# Refining a minibinder against a Macrococcus DUF600 protein

The target is a DUF600 family protein from Macrococcus, or possibly one domain of it: MSNELISNKVIEIIHQANDMIPEEWYQLYINGDIDDREGGIYFFYNTEDNKEKWQYSATMQFEIEGYSPEIYSAEQEKLFQLGVELQQIFRENNQAVWSKVILNVDENMKLTTEFDYADWNYSKYNEYQYMDYFTHEYLNLPLEDIDEALFEEMKSFKDEENSKQR

The starting binder has 77 residues: MEMTPKEKIKVMRIYNKLKKMAKEIFKEKGVVVEDEAALANAIYDLSKYLKSQEGKFTEEEIRELLEEALKENGFIV

In silico complex, binder last:
Amino acid sequence: MSNELISNKVIEIIHQANDMIPEEWYQLYINGDIDDREGGIYFFYNTEDNKEKWQYSATMQFEIEGYSPEIYSAEQEKLFQLGVELQQIFRENNQAVWSKVILNVDENMKLTTEFDYADWNYSKYNEYQYMDYFTHEYLNLPLEDIDEALFEEMKSFKDEENSKQR
Amino acid sequence: MEMTPKEKIKVMRIYNKLKKMAKEIFKEKGVVVEDEAALANAIYDLSKYLKSQEGKFTEEEIRELLEEALKENGFIV
Repeated sequence: MSNELISNKVIEIIHQANDMIPEEWYQLYINGDIDDREGGIYFFYNTEDNKEKWQYSATMQFEIEGYSPEIYSAEQEKLFQLGVELQQIFRENNQAVWSKVILNVDENMKLTTEFDYADWNYSKYNEYQYMDYFTHEYLNLPLEDIDEALFEEMKSFKDEENSKQR
Repeated sequence: MEMTPKEKIKVMRIYNKLKKMAKEIFKEKGVVVEDEAALANAIYDLSKYLKSQEGKFTEEEIRELLEEALKENGFIV
């Protein structure tokens, strides 16, 4: 495993997301879903003044005055290509290839990297269910599309799938 | 009224589907879009509307609504 190549690419992704945020942020979560050069990479952030309110990257182009869809589209493409490049490092090194990556930068600027090898995109769970799982587990937001029983089932599915990589 | 993060995610899912569909329509009709921001906003407005309808429409009906929105905003004839 080339930890330096992976670490450098993760830092590039963080810098790109940071460049896209038009204000000081407190916590950042990046959620990347890459399947054969398709998918998406999006992020959520909050601010020190309002830690309970999470912003979603994809709607910044419509919600922030002076932010244009043209500028957002270009910056989002850069962000996505960095995610593709990160995944390609694993392929080129003959490492197991994850389907999702989760990056977190906390209030102390501490980076946490999680690679998710669960077969989410070919599972029984749809994308709305996955995003409800994600926002609840990582952002501590209430469940809207799944109930607690399904949330625990999805958590077990993720843990079981990822344990197979060890 | 301010959308929750989950509502924003759902709207943007619809937006991305409509954007792909619009690209197919433009390719079929030989249209070159000059005002990408105007197109993005038209699709976003339709996306919010469709989210409010909670899946009331079939995929074919959604395509018809998109074509109507594109005509109304001057992107196609």

The site includes the target's aromatic F44, W54, Y56, F62 and Y128, its nonpolar P69 and M131, and acidic residues such as E63, E127, D132 and D145. Binder helix 1 spans most of this surface, while helix 2 lies by target F62, P69 and E70.

All structures, and all judgments of stronger, weaker or unchanged binding, are computed rather than measured. Each design mutates the current lead, the best binder so far, beginning with the starting sequence.

## 1. E36R

Binder E36, in helix 2, rests against target E70. With E36R in place, the binder is predicted to roughly match the current lead. Arginine only grazes E70, which may be why the opposite charge brings no benefit. The mutation is not kept.

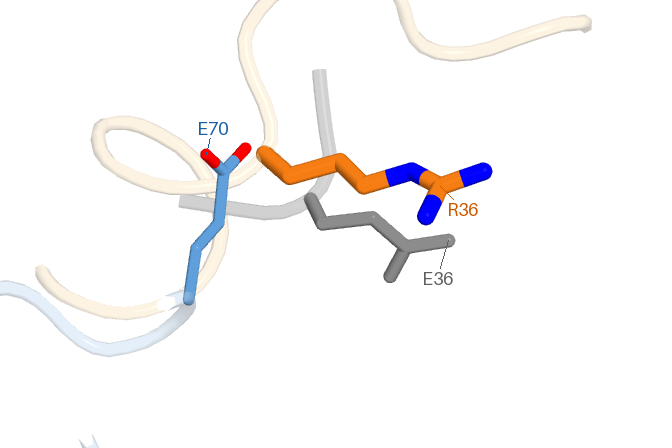
E36R beside target E70, with the old side chain gray, the new one orange and the target blue. Here and below, any dashes link polar atoms that lie close in one sampled model; the discussion ignores those that don't recur across predictions.

## 2. E2D

Binder E2, in a loop, forms a salt bridge with target K53. Where E2D is made, predicted affinity is preserved. The shorter aspartate holds no lasting contact, suggesting that this bridge contributes little. The lead is unchanged.

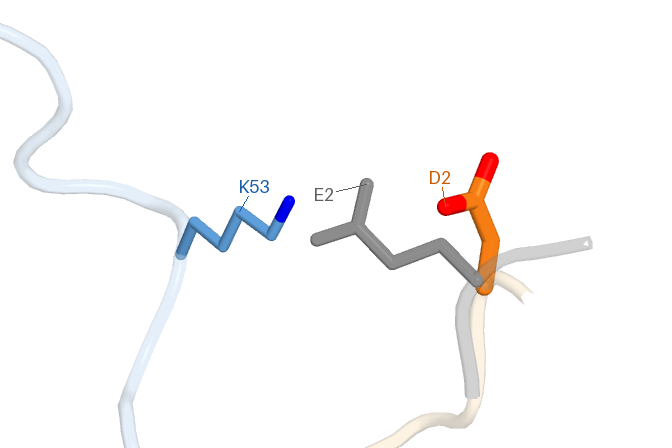
E2D beside target K53.

## 3. K8N

Binder K8, in helix 1, lies along target Y56, T59 and E63 and pairs with the charge of E63. The K8N variant reduces predicted binding and is dropped. No reliable bound arrangement emerges, but asparagine probably lacks the reach and charge that suit lysine to this site.

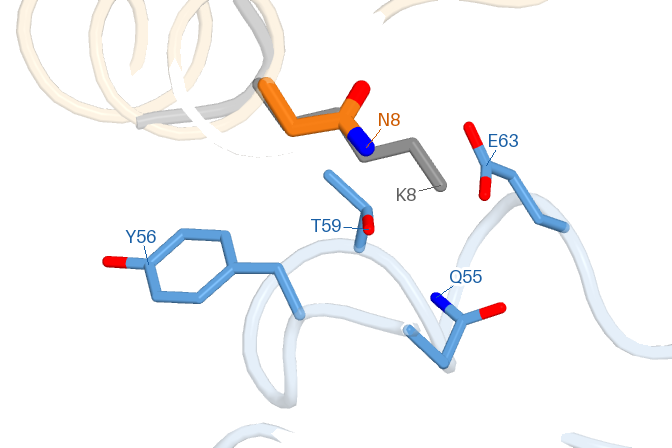
K8N with target Q55, Y56, T59 and E63.

## 4. K10N

Binder K10, in helix 1, touches target Y128 and forms a salt bridge with D145. Should the binder carry K10N, its affinity is expected to hold steady. Asparagine still meets Y128, and binder K8 gains a hydrogen bond to target Q55, so the lost bridge seems dispensable or compensated. The lead keeps K10.

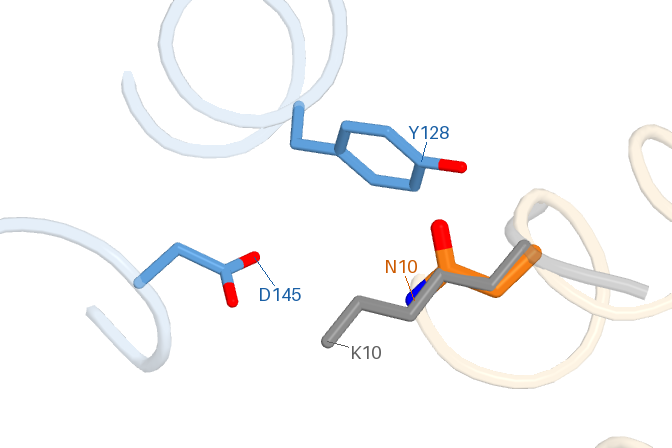
K10N with target Y128 and D145.

## 5. Y15I

Binder Y15, in helix 1, leans on target F62. With Y15I in place, the binder is predicted to fall far below the current lead, so tyrosine stays. The variant cannot be placed reliably on the target. A branched aliphatic side chain may be a poor substitute for a broad ring against F62.

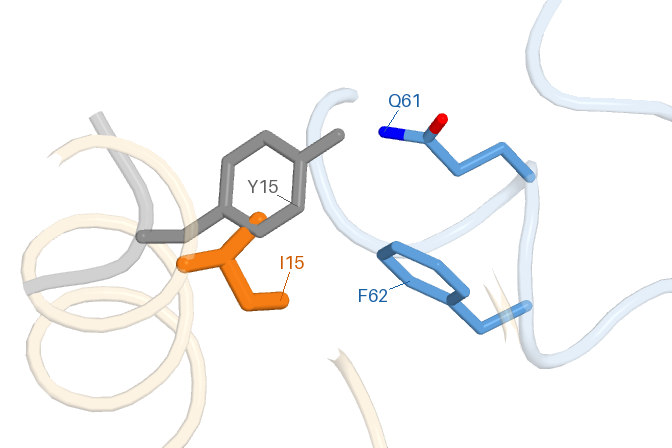
Y15I with target Q61 and F62.

## 6. Y15L/Y44I

Binder Y15 and Y44, the latter in helix 2, both contact target F62. Where Y15L/Y44I is made, computed affinity drops sharply, and the pair is discarded. The bound arrangement is uncertain. Losing two rings around F62 is a plausible cause, though the mutations' separate effects are unknown.

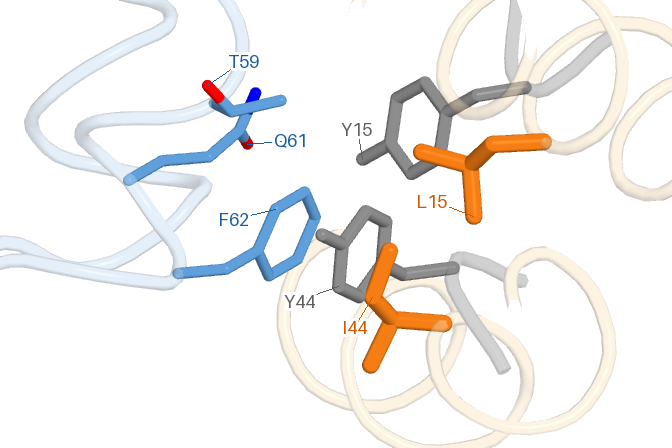
Y15L/Y44I with target T59, Q61 and F62.

## 7. Y44F

This mutation removes the hydroxyl from binder Y44, which touches target F62. The Y44F variant does essentially nothing to predicted binding. Phenylalanine maintains the contact, suggesting that the hydroxyl is unnecessary. The lead retains tyrosine.

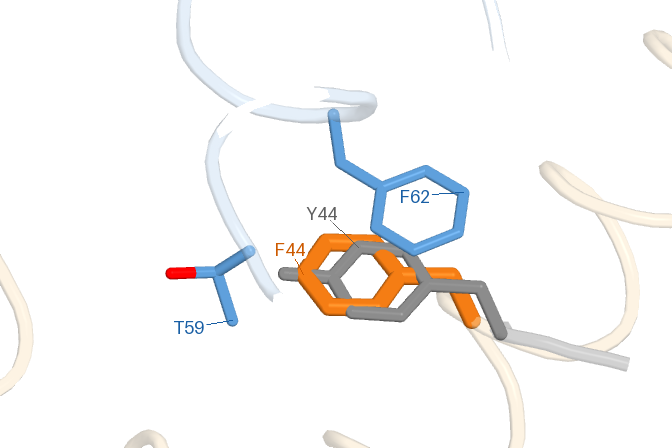
Y44F with target T59 and F62.

## 8. N41F

Binder N41, in helix 2, only brushes target F62 and P69. Should the binder carry N41F, its affinity is expected to rise. Phenylalanine settles against both residues, probably burying nonpolar surface that the small, polar asparagine leaves open. This design becomes the current lead.

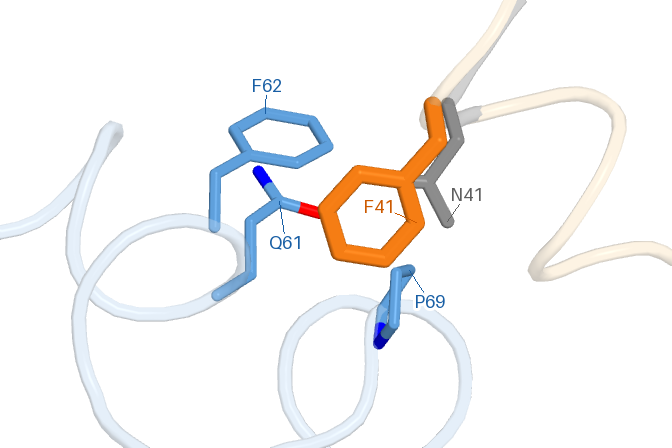
N41F with target Q61, F62 and P69.

## 9. V31I

Binder V31 sits in a loop without persistent target contact. With V31I in place, the binder is predicted to perform like the current lead. Isoleucine also stays clear of the target, so its extra carbon presumably adds nothing to the interface. Valine remains.

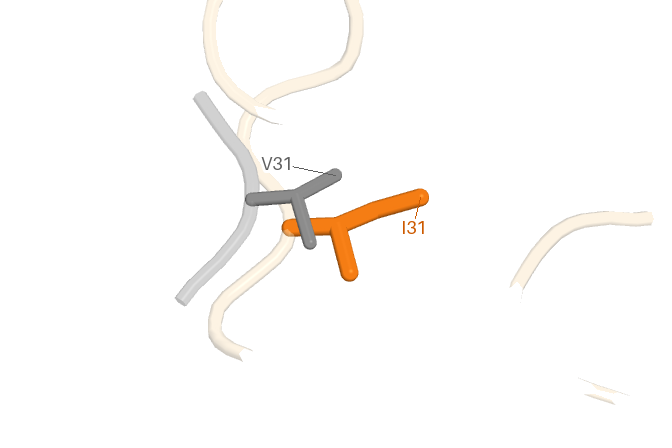
V31I, with no target residue close enough to draw.

## 10. M12I

Binder M12, in helix 1, nestles among target Y56, A58, T59 and F62. Where M12I is made, modelled affinity stays about level. Isoleucine loses F62 but keeps the others, while binder N16 gains a hydrogen bond to target Y42. These changes may offset each other. The lead keeps methionine.

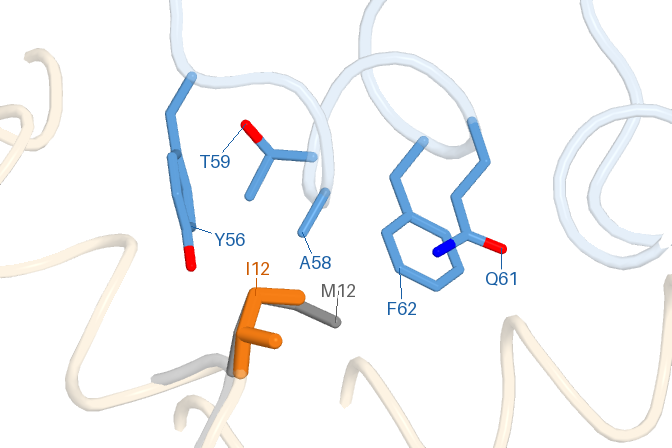
M12I with target Y56, A58, T59, Q61 and F62.

## 11. K8F

A ring replaces binder K8, which contacts target Y56 and T59 and bridges to E63. The K8F variant greatly reduces predicted binding and is rejected. It yields no trustworthy bound structure. Since both a small polar residue and a large nonpolar one lose here, lysine's flexible reach and positive charge probably matter.

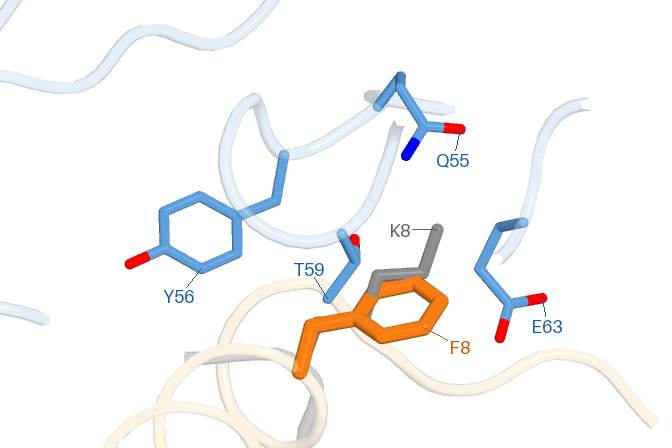
K8F with target Q55, Y56, T59 and E63.

## 12. Y44G

This mutation removes the side chain that binder Y44 sets against target F62. Should the binder carry Y44G, its affinity is expected to fall steeply. Glycine makes no stable contact and may also loosen helix 2. Given that phenylalanine is tolerated, the ring seems to be what counts. Y44 stays.

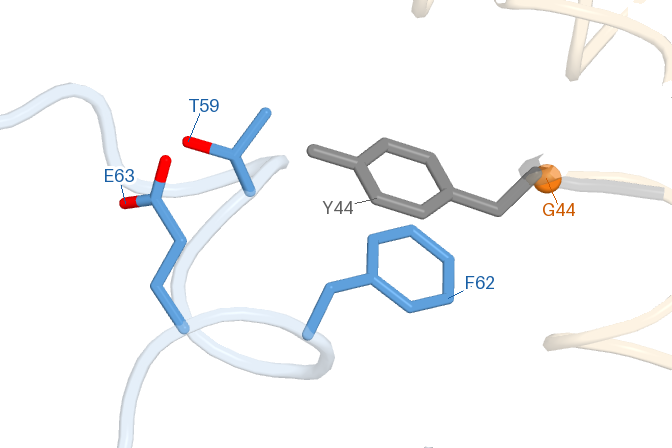
Y44G with target T59, F62 and E63.

## 13. F41Q

Binder F41 covers target F62 and P69. With F41Q in place, the binder is predicted to underperform the current lead. Glutamine merely skims F62, and binder A37 also loses contact with target P69. Like the original asparagine, this amide seems ill suited to a nonpolar patch, and F41 is retained.

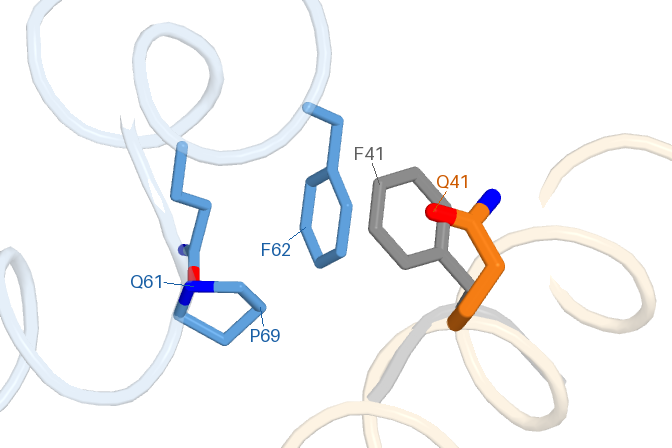
F41Q with target Q61, F62 and P69.

## 14. A40E

Binder A40, in helix 2, fits against target F62 and P69. Where A40E is made, predicted affinity falls. Glutamate keeps only P69, while binder A37 loses its own contact with that proline. A larger, charged side chain likely disturbs a close nonpolar fit. Alanine stays.

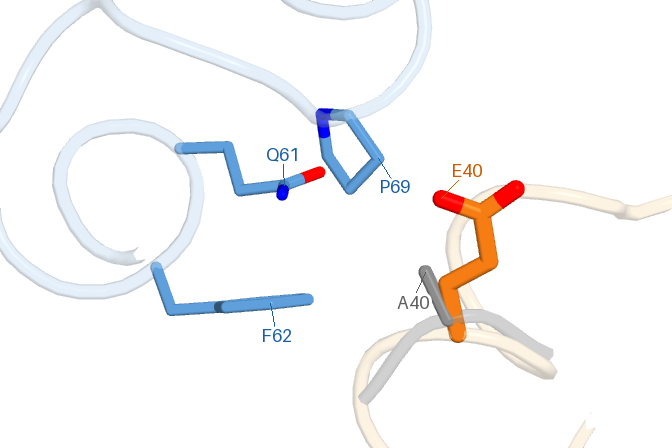
A40E with target Q61, F62 and P69.

## 15. R13I

Binder R13, in helix 1, touches target E127 and Y128 and forms a salt bridge with E127. The R13I variant improves predicted binding. Isoleucine meets both residues without the bridge, and binder K6 shifts its packing from target D132 to L141. A compact nonpolar group may suit the Y128 ring better than flexible arginine does. R13I joins N41F in the current lead.

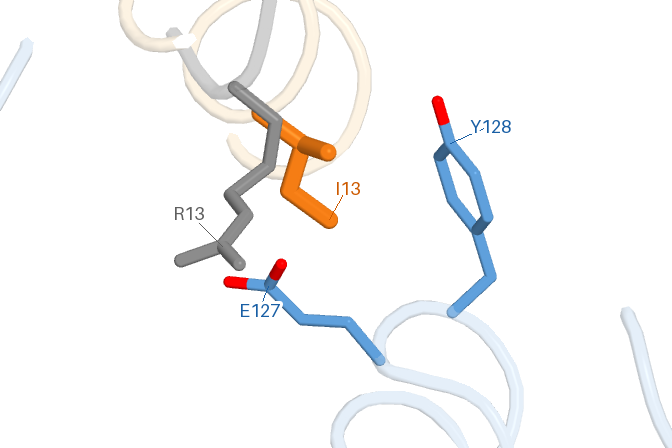
R13I with target E127 and Y128.

## 16. E2D/F41A

Binder E2 pairs with target K53, and binder F41 lies against target F62 and P69. Should the binder carry E2D/F41A, its affinity is expected to decline. Aspartate scarcely reaches K53, and alanine only grazes F62. Because E2D alone is neutral in design 2, the missing ring is the likelier cause. Neither mutation is kept.

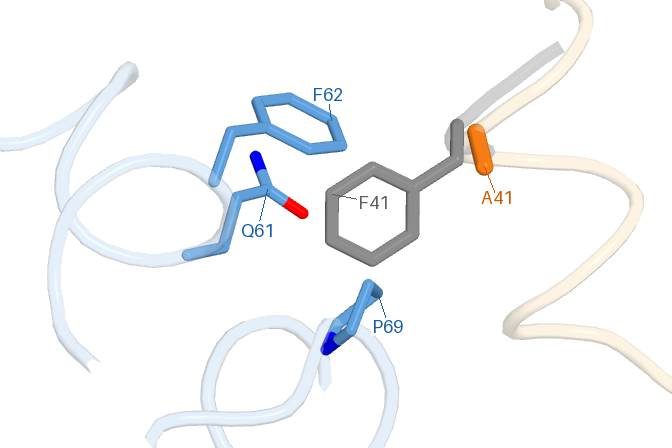
F41A with target Q61, F62 and P69.

## 17. T58N

Binder T58 is a loop residue with no sustained target contact. With T58N in place, the binder is predicted to be about equal to the current lead. Asparagine makes no such contact either, which probably explains the indifference. Threonine remains.

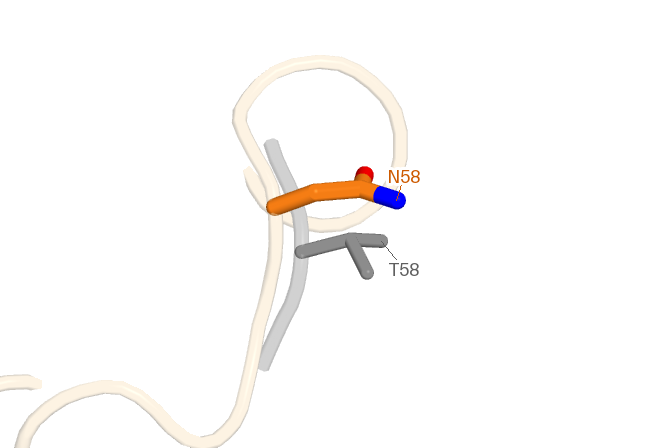
T58N, with no target residue near enough to show.

## 18. P5L/A37N

Binder P5, in helix 1, touches target W54 and L141, while binder A37, in helix 2, touches target P69. Where P5L/A37N is made, predicted affinity climbs, and both mutations are kept. Leucine lies against target F44, W54 and Y56. Asparagine retains P69 and hydrogen-bonds to the backbone of target E70. Fuller coverage of the aromatic cluster, the new bond or both could explain the gain, as neither mutation is tested alone.

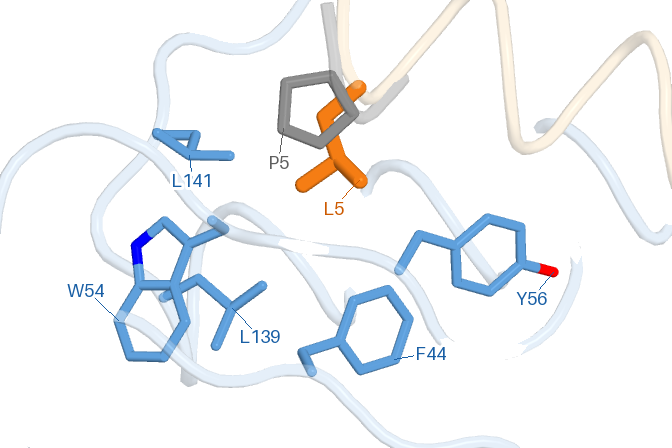
P5L with target F44, W54, Y56, L139 and L141.

## What the target wants from a binder

The best design carries P5L/R13I/A37N/N41F and is predicted to bind far better than the start, with a confidently modelled interface: MEMTLKEKIKVMIIYNKLKKMAKEIFKEKGVVVEDENALAFAIYDLSKYLKSQEGKFTEEEIRELLEEALKENGFIV

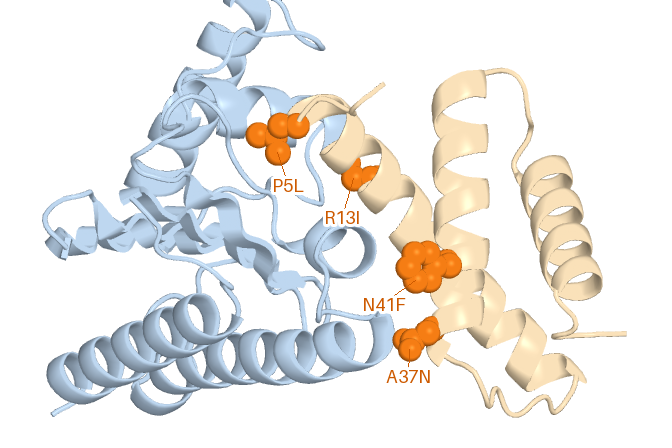
The final complex, with the target pale blue, the binder pale orange and side chains that differ from the start as orange spheres.

The predictions favor surrounding target F62 with aromatic rings at binder positions 15, 41 and 44, alongside a small alanine at 40. Either tyrosine or phenylalanine serves at 44.

Along helix 1, they favor lysine at 8, paired with target E63, and isoleucine at 13, against target Y128. Position 12 accepts methionine or isoleucine. Leucine at 5 and asparagine at 37 are favored as a pair. Binder I9 contacts target F44, Y56 and M131, and binder K6 bridges to target D132, though neither position is varied.

Salt bridges appear unequal: those from binder positions 2, 10 and 13 can go without a predicted penalty, whereas both replacements of K8 cost predicted affinity. The predictions also argue against removing the rings at 15 or 44, placing a small or polar residue at 41, or putting glutamate at 40.